# Mutating an antibody Fv against a biotin/lipoyl-containing protein

The starting design was an antibody Fv modelled against a biotin/lipoyl-containing protein from Bacilli.

Target sequence: TFKTRLKAEPTNREQIGATMSGSVLDVLVKKGDNVKKGDTLMITEAMKMETAIEARFDGEVAHVYVSSVDTISSFDLLIEVTEK

Starting design: VH: QVQLVESGGGVVRPGRSLRLSCAASGFTLSSYDMNWVRQAPGKGLEWVAYIYARIGLTYYRDSVKGRFTISRDDSKNTLYLQMNSLRTEDTAVYYCARRAGYDDDGHTYGNAMDVWGLGTTVTVSS VL: DIVMTQSPLSLSVTPGEPASISCRSSQSLVNSNGNNLLDWYLQKPGHSPQLLIYLASNRFSGVPDRFSGSGSGTEYTLKISRVEAEDVGVYYCMQGDRLPKTFGQGTKLEIK

Predicted complex (target, then binder):
Amino acid sequence: TFKTRLKAEPTNREQIGATMSGSVLDVLVKKGDNVKKGDTLMITEAMKMETAIEARFDGEVAHVYVSSVDTISSFDLLIEVTEK
Amino acid sequence: QVQLVESGGGVVRPGRSLRLSCAASGFTLSSYDMNWVRQAPGKGLEWVAYIYARIGLTYYRDSVKGRFTISRDDSKNTLYLQMNSLRTEDTAVYYCARRAGYDDDGHTYGNAMDVWGLGTTVTVSS
Amino acid sequence: DIVMTQSPLSLSVTPGEPASISCRSSQSLVNSNGNNLLDWYLQKPGHSPQLLIYLASNRFSGVPDRFSGSGSGTEYTLKISRVEAEDVGVYYCMQGDRLPKTFGQGTKLEIK
């Protein structure tokens, strides 16, 4: 069954969306984890190019919306981090 | 012909260091995510470390974090595992393994490892 | 860490008869696209592991069709429809859903 993913709101700095269509390689954090600015949260892959998705600020992981090997589309909501 | 060949194993005392090498032929090493997996004598397989192909980010199992470093030299098409502060529990055959990635039609193999090296033996004993 | 539990740990099979190996994970391995991030490997005596099944049910290139994989979520099965002498070795399941990647304990298959 195909399910439509939520899209990240571009003005919400706590939401991180996919930059392009591709897939998730690995998710490195889980809900409740504390993260520091620059920490890698997950790795995505598109057109054989890997991208590290990094925390934009110190915070706590509020939600993770994707899993390893998930197919993702541009702007799909991937993760929410609550700023501390 | 796609092949991985490890070397650099040996017998060392606890606290010492070894560097393992994994020479790749038949493919460009830096195009694939790579793993180190080990197997203690008479025991099962244990994943050790990972390096992402393009961005070079690394990840380690907790028991080796801070002691082991995975790296590669693209000019030599060779993957490395630097093992410092070795413990008797690190005694194992060490394999390098390639993440398969995608088939010719673009379908994913997920995180499966399609090419494994021959293994190199590390023995840590007093 | 996701714990992978295999059963049985040892299996003795008469040539030509079927074999079945189970693998259970401590957490679901299915992603939102319906892929089950579980792989099966065979390690023949004296050899490195070789990939048999990826994403729970897909045979890797060159793997005979007597091998099949099934399952979803937390329970997975590898079946060999007619065991041959060359199938002797230790079978491992592995989850690739989360780091660290983890293997089952292994199932040793022998010929009676």
């Amino acid at each position: 069954t195909f399910k439509t993913r939520l899209k990240a709101e571009p003005t919400n700095r706590e939401q991180i969306g996919a930059t392009m269509s591709g897939s998730v390689l690995d998710v490195l954090v889980k809900k409740g984890d504390n993260v520091k600015k620059g920490d890698t949260l997950m790795i995505t892959e598109a057109m054989k190019m890997e991208t590290a998705i990094e925390a934009r600020f110190d915070g706590e992981v509020a939600h993770v919306y994707v899993s390893s090997v998930d197919t993702i589309s541009s702007f799909d909501l991937l993760i929410e981090v609550t700023e501390k | 012909q796609v092949q991985l060949v490890e070397s650099g194993g040996g017998v060392v005392r606890p606290g010492r260091s070894l560097r393992l090498s994994c020479a790749a032929s038949g493919f460009t090493l830096s195009s694939y995510d790579m793993n180190w997996v080990r197997q203690a004598p008479g025991k099962g397989l244990e994943w050790v470390a990972y390096i992402y192909a393009r961005i070079g980010l690394t990840y380690y199992r907790d028991s080796v974090k801070g002691r082991f470093t995975i790296s590669r030299d693209d000019s030599k098409n060779t993957l490395y595992l630097q093992m410092n502060s070795l413990r008797t529990e690190d005694t194992a055959v060490y394999y390098c393994a390639r993440r398969a990635g995608y088939d010719d039609d673009g379908h994913t193999y997920g995180n499966a490892m399609d090419v494994w090296g021959l293994g190199t033996t590390v023995t840590v004993s007093s | 860490d996701i714990v992978m539990t295999q059963s049985p740990l040892s299996l003795s099979v008469t040539p030509g008869e079927p074999a079945s190996i189970s693998c259970r994970s401590s957490q679901s391995l299915v992603n939102s696209n319906g892929n089950n991030l579980l792989d099966w490997y065979l390690q023949k005596p004296g050899h490195s592991p070789q990939l048999l099944i990826y994403l729970a049910s897909n045979r890797f290139s060159g793997v005979p069709d007597r091998f099949s994989g099934s399952g979803s979520g937390t329970e997975y099965t590898l079946k060999i429809s007619r065991v041959e002498a060359e199938d002797v070795g230790v079978y491992y399941c592995m989850q690739g859903d989360r780091l660290p990647k983890t293997f089952g304990q292994g199932t040793k298959l022998e010929i009676k």

Residues are numbered sequentially along each chain, not by an antibody scheme. Heavy-chain CDR-H2 lay across the target's strands at L25, D26, I43 and E50, while CDR-H3 reached target S23, E45 and V69. The light chain met target R5 and the loop from S68 to T71.

All structures and outcomes here are a model's predictions, and none has been checked by experiment. Each round was compared with the parent sequence, the best design so far, and only improvements were carried forward.

## Round 1: heavy-chain R99S

Serine replaced heavy-chain R99, which had formed a salt bridge with target E45. By the model, the variant was much less likely to bind. No reliable pose emerged, but serine, short and uncharged, presumably could not replace that ion pair.

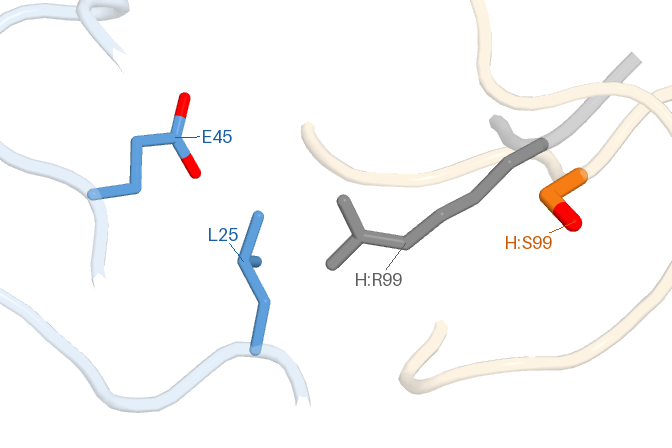
Heavy-chain R99S beside target L25 and E45, with the old side chain gray, the new one orange and target residues blue. In every panel, a dashed line is a polar contact in that particular model; only those that persist from model to model count as bonds in the text.

## Round 2: heavy-chain A53N + light-chain K101N

Heavy-chain A53 had hydrogen-bonded through its backbone to target E50, while light-chain K101 had no steady target partner. Changing both to asparagine was predicted to diminish binding. The complex could not be placed with confidence, so neither the cause nor the responsible mutation was clear.

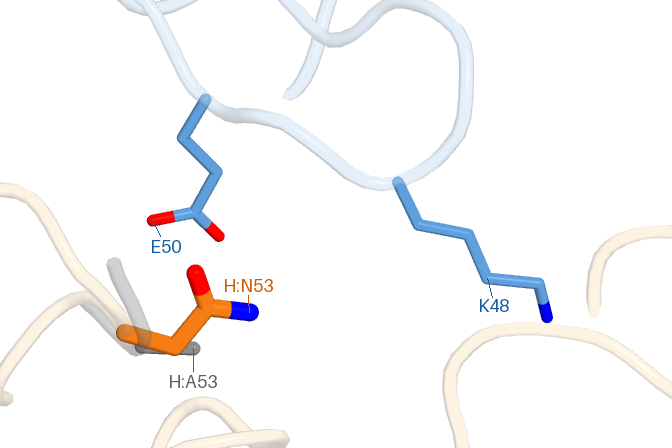
Heavy-chain A53N near target K48 and E50.

## Round 3: heavy-chain D33K + light-chain S32T

Heavy-chain D33 had sat near the likewise negative target E50, and light-chain S32 had hydrogen-bonded to target R5 and D70. The pair of mutations was predicted to boost binding and entered the parent sequence.

Heavy-chain K33 formed a salt bridge with target D26. Light-chain T32 kept serine's bonds and added packing against target D70. Relief of charge repulsion was a plausible reason, although neither mutation was tested alone.

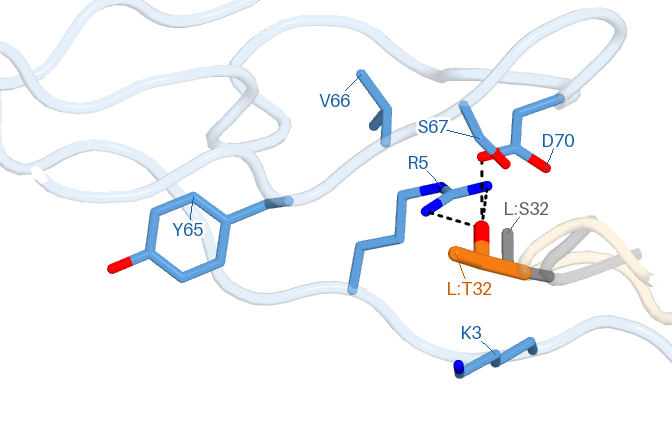
Light-chain S32T with target residues including R5 and D70.

## Round 4: heavy-chain R54F

Heavy-chain R54 had held target E50 through a backbone hydrogen bond. With phenylalanine there, the model found the design more likely to bind, and the mutation was kept.

The backbone bond survived, the ring rested against target M49, and heavy-chain Y50 gained a hydrogen bond to target D26. The benefit may have come less from the ring than from removing a positive charge near target K48.

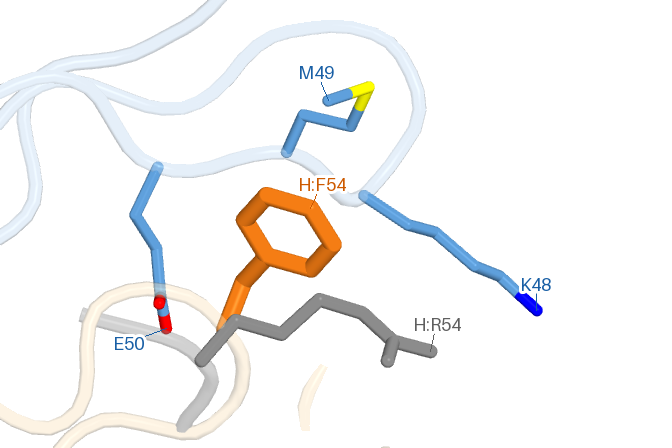
Heavy-chain R54F beside target K48, M49 and E50.

## Round 5: heavy-chain N111R

Heavy-chain N111 had only grazed target L25, D26, S68 and V69. Arginine was predicted to diminish binding.

It nevertheless engaged all of these residues, forming a salt bridge with target D26. Meanwhile heavy-chain K33 switched from target D26 to E45, heavy-chain Y50 released target D26, and heavy-chain F54 left target M49. Accommodating so long a side chain may have cost more than its contacts returned.

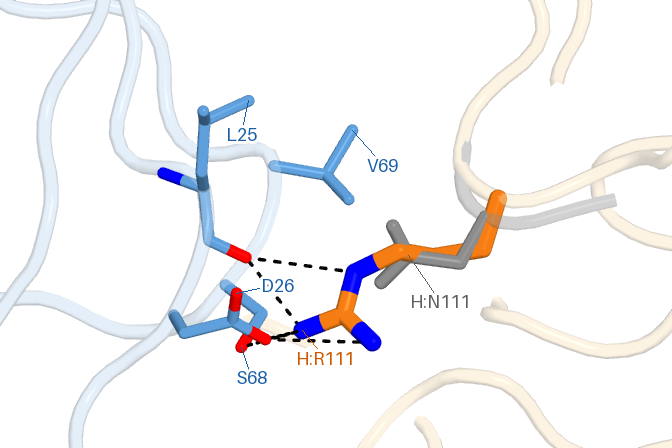
Heavy-chain N111R among target L25, D26, S68 and V69.

## Round 6: heavy-chain I55T

Heavy-chain I55 had packed against target I43 and E50, with a backbone hydrogen bond to the latter. Threonine left the design less likely to bind, by the model.

It added a hydrogen bond to target E50 but lost target I43, and heavy-chain Y50 lost its bond to target D26. A polar contact was apparently a poor exchange for hydrophobic packing.

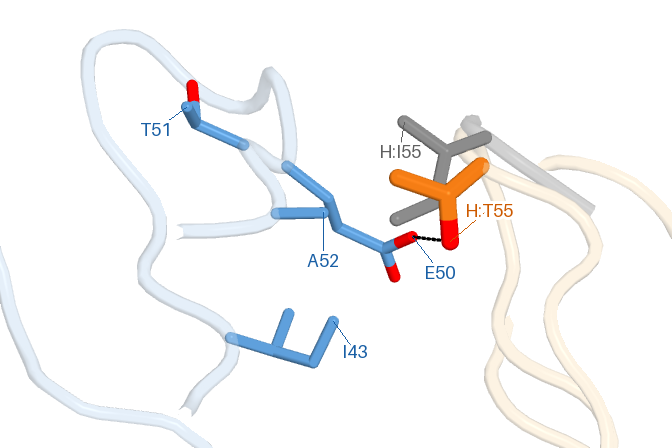
Heavy-chain I55T near target I43, E50, T51 and A52.

## Round 7: heavy-chain F54P

Proline replaced heavy-chain F54, which had touched target M49 and made a backbone hydrogen bond to target E50. Predicted binding diminished sharply, and no dependable pose was found. Proline lacks an amide hydrogen and restricts the backbone, so it probably disrupted the loop's bonding to target E50.

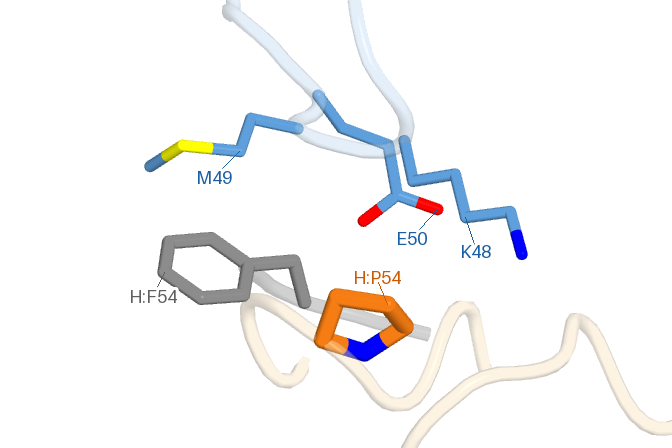
Heavy-chain F54P, laid onto the parent's pose, with target K48, M49 and E50.

## Round 8: heavy-chain I55H + N111F

Heavy-chain I55 had leaned on target I43 and E50, whereas heavy-chain N111 had made only glancing contacts. The model rated the double mutant far less likely to bind.

Histidine kept the backbone bond to target E50 but packed against A52 instead, and phenylalanine merely brushed target D26. Heavy-chain K33 and Y50 both lost that aspartate. Either ring, or both, may have fitted poorly.

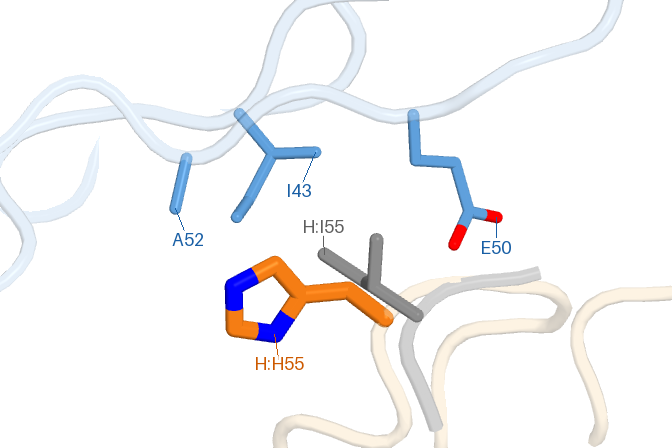
Heavy-chain I55H beside target I43, E50 and A52.

## Round 9: heavy-chain N111H + light-chain K101R

Heavy-chain N111 had skimmed target L25, D26, S68 and V69, and light-chain K101 had made no lasting contact. Together, the mutations were predicted to boost binding greatly, and both joined the parent sequence.

Heavy-chain H111 packed against target L25 and hydrogen-bonded to its backbone. Light-chain R101 formed a salt bridge with target D26, which heavy-chain K33 and Y50 released, and that lysine now paired with target E45. The gain may have reflected a better sharing of the target's acids among positive partners, but neither mutation could be credited alone.

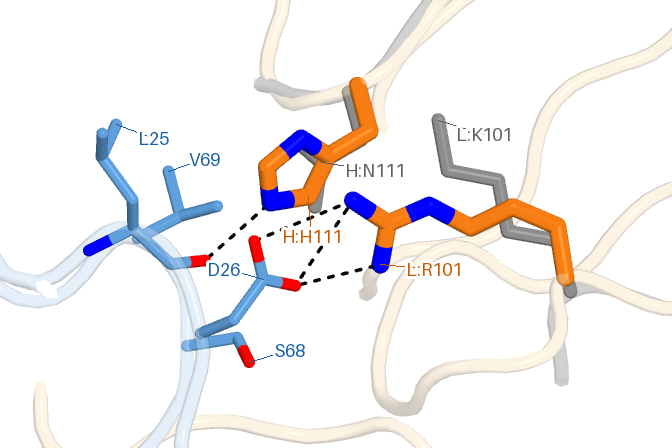
Heavy-chain N111H + light-chain K101R with target L25, D26, S68 and V69.

## Round 10: heavy-chain T108H + light-chain D97L

Heavy-chain T108 had rested on target V69, and the backbone of light-chain D97 had hydrogen-bonded to target S68. Predicted binding hardly changed, so the parent sequence stayed.

Histidine preserved the packing. Leucine lost the bond to target S68, and bonds to target E45 and T71 lapsed elsewhere. A new bond from heavy-chain H111 to target S68 perhaps compensated.

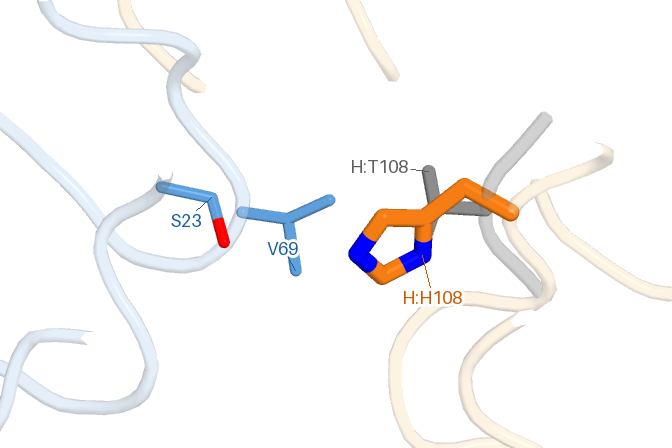
Heavy-chain T108H near target S23 and V69.

## Round 11: heavy-chain F54E + light-chain G96S

Heavy-chain F54 had contacted target M49 and E50, while light-chain G96 had scarcely reached target S68. By the model, the variant was about as likely to bind as its parent.

Glutamate packed against target E50 and kept the backbone bond, while serine stayed marginal. Heavy-chain H111 replaced light-chain D97 in bonding to target S68. Packing against target M49 therefore seemed dispensable.

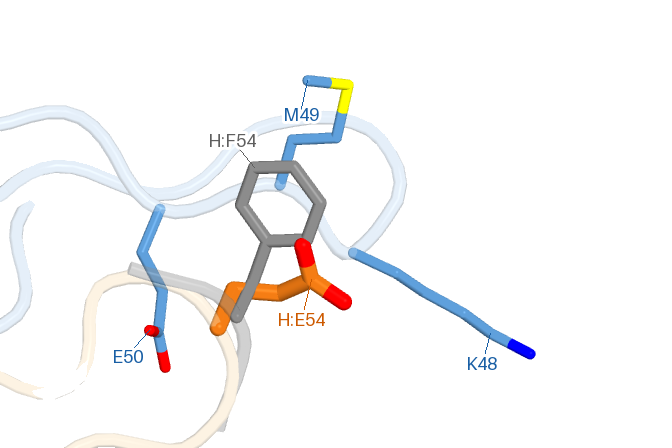
Heavy-chain F54E beside target K48, M49 and E50.

## Round 12: heavy-chain K33N + light-chain N33D

Heavy-chain K33 had formed salt bridges with target E45 and E50, and light-chain N33 had hydrogen-bonded to target D70 and T71. The mutations left predicted binding essentially level.

The new asparagine lost those bridges, while the aspartate gained one with target R5 but sat near the negative D70. These effects may have cancelled, or avoiding an acid at heavy-chain position 33 may have mattered more than having lysine.

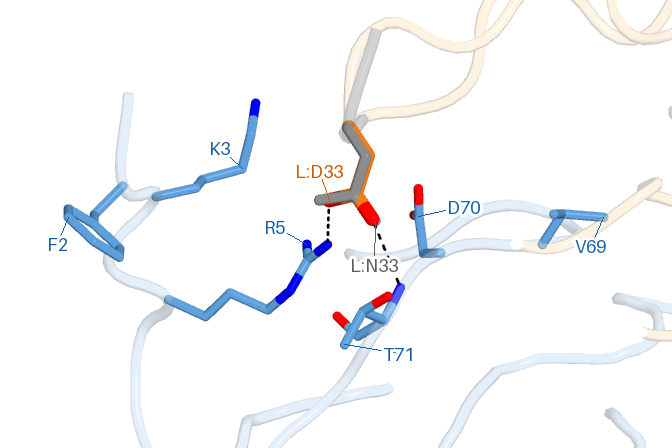
Light-chain N33D with target residues including R5, D70 and T71.

## Round 13: heavy-chain L57Y + light-chain L37Y

Heavy-chain L57 had lightly touched target I43 and A52, and light-chain L37 had packed against target S68 and V69. Tyrosines at both positions were predicted to diminish binding severely.

Heavy-chain Y57 reached target L28, T40 and I43, and light-chain Y37 added a bond to the backbone of target S68. However, light-chain N31, N33 and R98 lost hydrogen bonds to the target's backbone, suggesting that added bulk had displaced the light-chain loops.

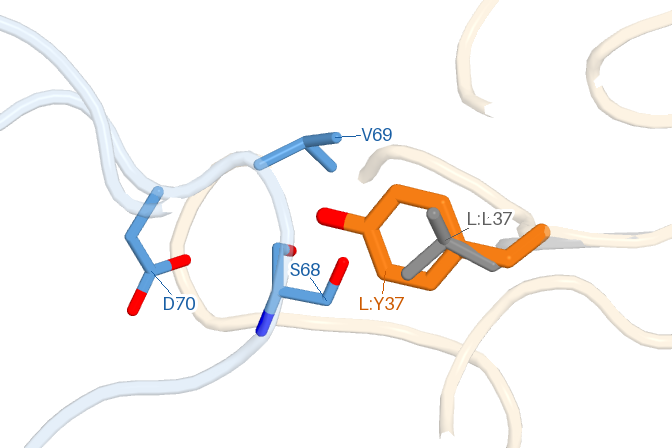
Light-chain L37Y near target S68, V69 and D70.

## Round 14: heavy-chain Y52F

Heavy-chain Y52 had lain against target L25, I43 and E50 and hydrogen-bonded to target D26. Removing its hydroxyl made little difference to predicted binding. Phenylalanine retained the packing, so the ring probably mattered more than the bond.

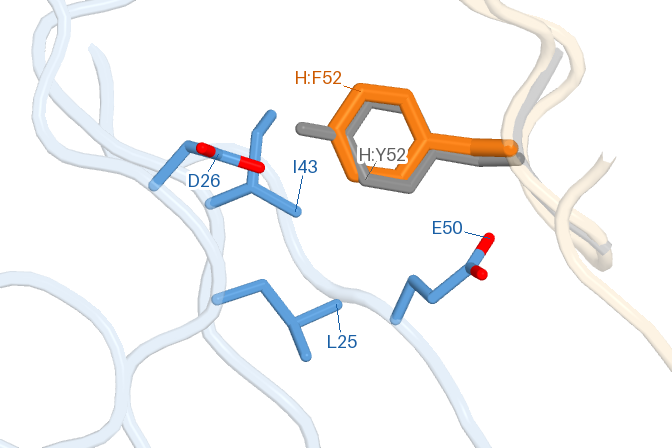
Heavy-chain Y52F among target L25, D26, I43 and E50.

## Round 15: heavy-chain F54Y

Tyrosine replaced heavy-chain F54, the partner of target M49 and E50. The model judged binding about equally likely. The contacts were unchanged, and the extra hydroxyl apparently contributed little.

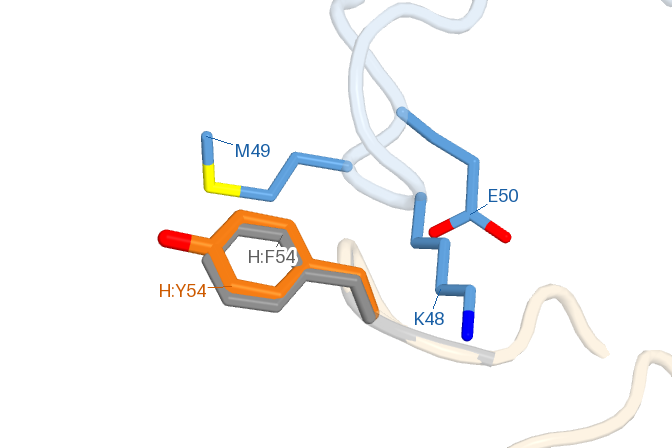
Heavy-chain F54Y beside target K48, M49 and E50.

## Round 16: heavy-chain H111Y

Heavy-chain H111 had packed against target L25 and bonded to its backbone. With tyrosine, the design was far less likely to bind, by the model.

Tyrosine kept those contacts and added others with target V69 and D26, while light-chain R98 lost its bond to the backbone of target V29. The contacts alone did not explain so large a drop, though the site may have been too tight for the larger ring.

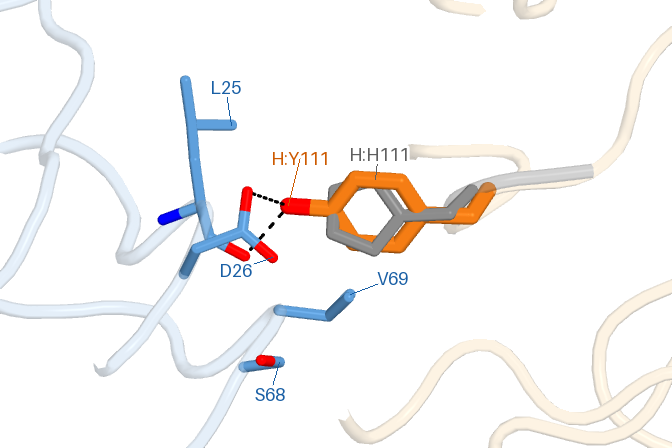
Heavy-chain H111Y among target L25, D26, S68 and V69.

## The final design

The best design came from round 9 and carried heavy-chain D33K + R54F + N111H and light-chain S32T + K101R. By the model, it was far more likely to bind than the start, and its interface was predicted with confidence.

Final design: VH: QVQLVESGGGVVRPGRSLRLSCAASGFTLSSYKMNWVRQAPGKGLEWVAYIYAFIGLTYYRDSVKGRFTISRDDSKNTLYLQMNSLRTEDTAVYYCARRAGYDDDGHTYGHAMDVWGLGTTVTVSS VL: DIVMTQSPLSLSVTPGEPASISCRSSQSLVNTNGNNLLDWYLQKPGHSPQLLIYLASNRFSGVPDRFSGSGSGTEYTLKISRVEAEDVGVYYCMQGDRLPRTFGQGTKLEIK

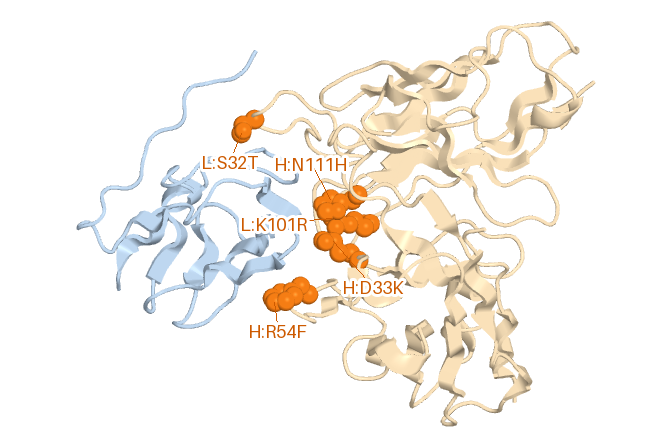
The whole final complex, with the target pale blue, the binder pale orange and side chains that differ from the start as orange spheres.

## What this target wants from a binder

The predictions favored positive partners for the target's acids: heavy-chain R99, which faced target E45 at the start, and light-chain R101 opposite target D26, the latter together with heavy-chain H111 against target L25. Heavy-chain position 33 appeared to suit lysine or asparagine better than aspartate.

In heavy-chain CDR-H2, they favored an aromatic ring at 52, isoleucine at 55 and a backbone free to hydrogen-bond to target E50. Position 54 accepted phenylalanine, tyrosine or glutamate. Small polar side chains at light-chain 31 to 33 held the loop around target D70.

The changes to avoid, by the model, were serine at heavy-chain 99, proline or arginine at heavy-chain 54, side chains larger than histidine at heavy-chain 111, and paired tyrosines at heavy-chain 57 and light-chain 37. New contacts often failed to boost predicted binding when established ones were lost elsewhere.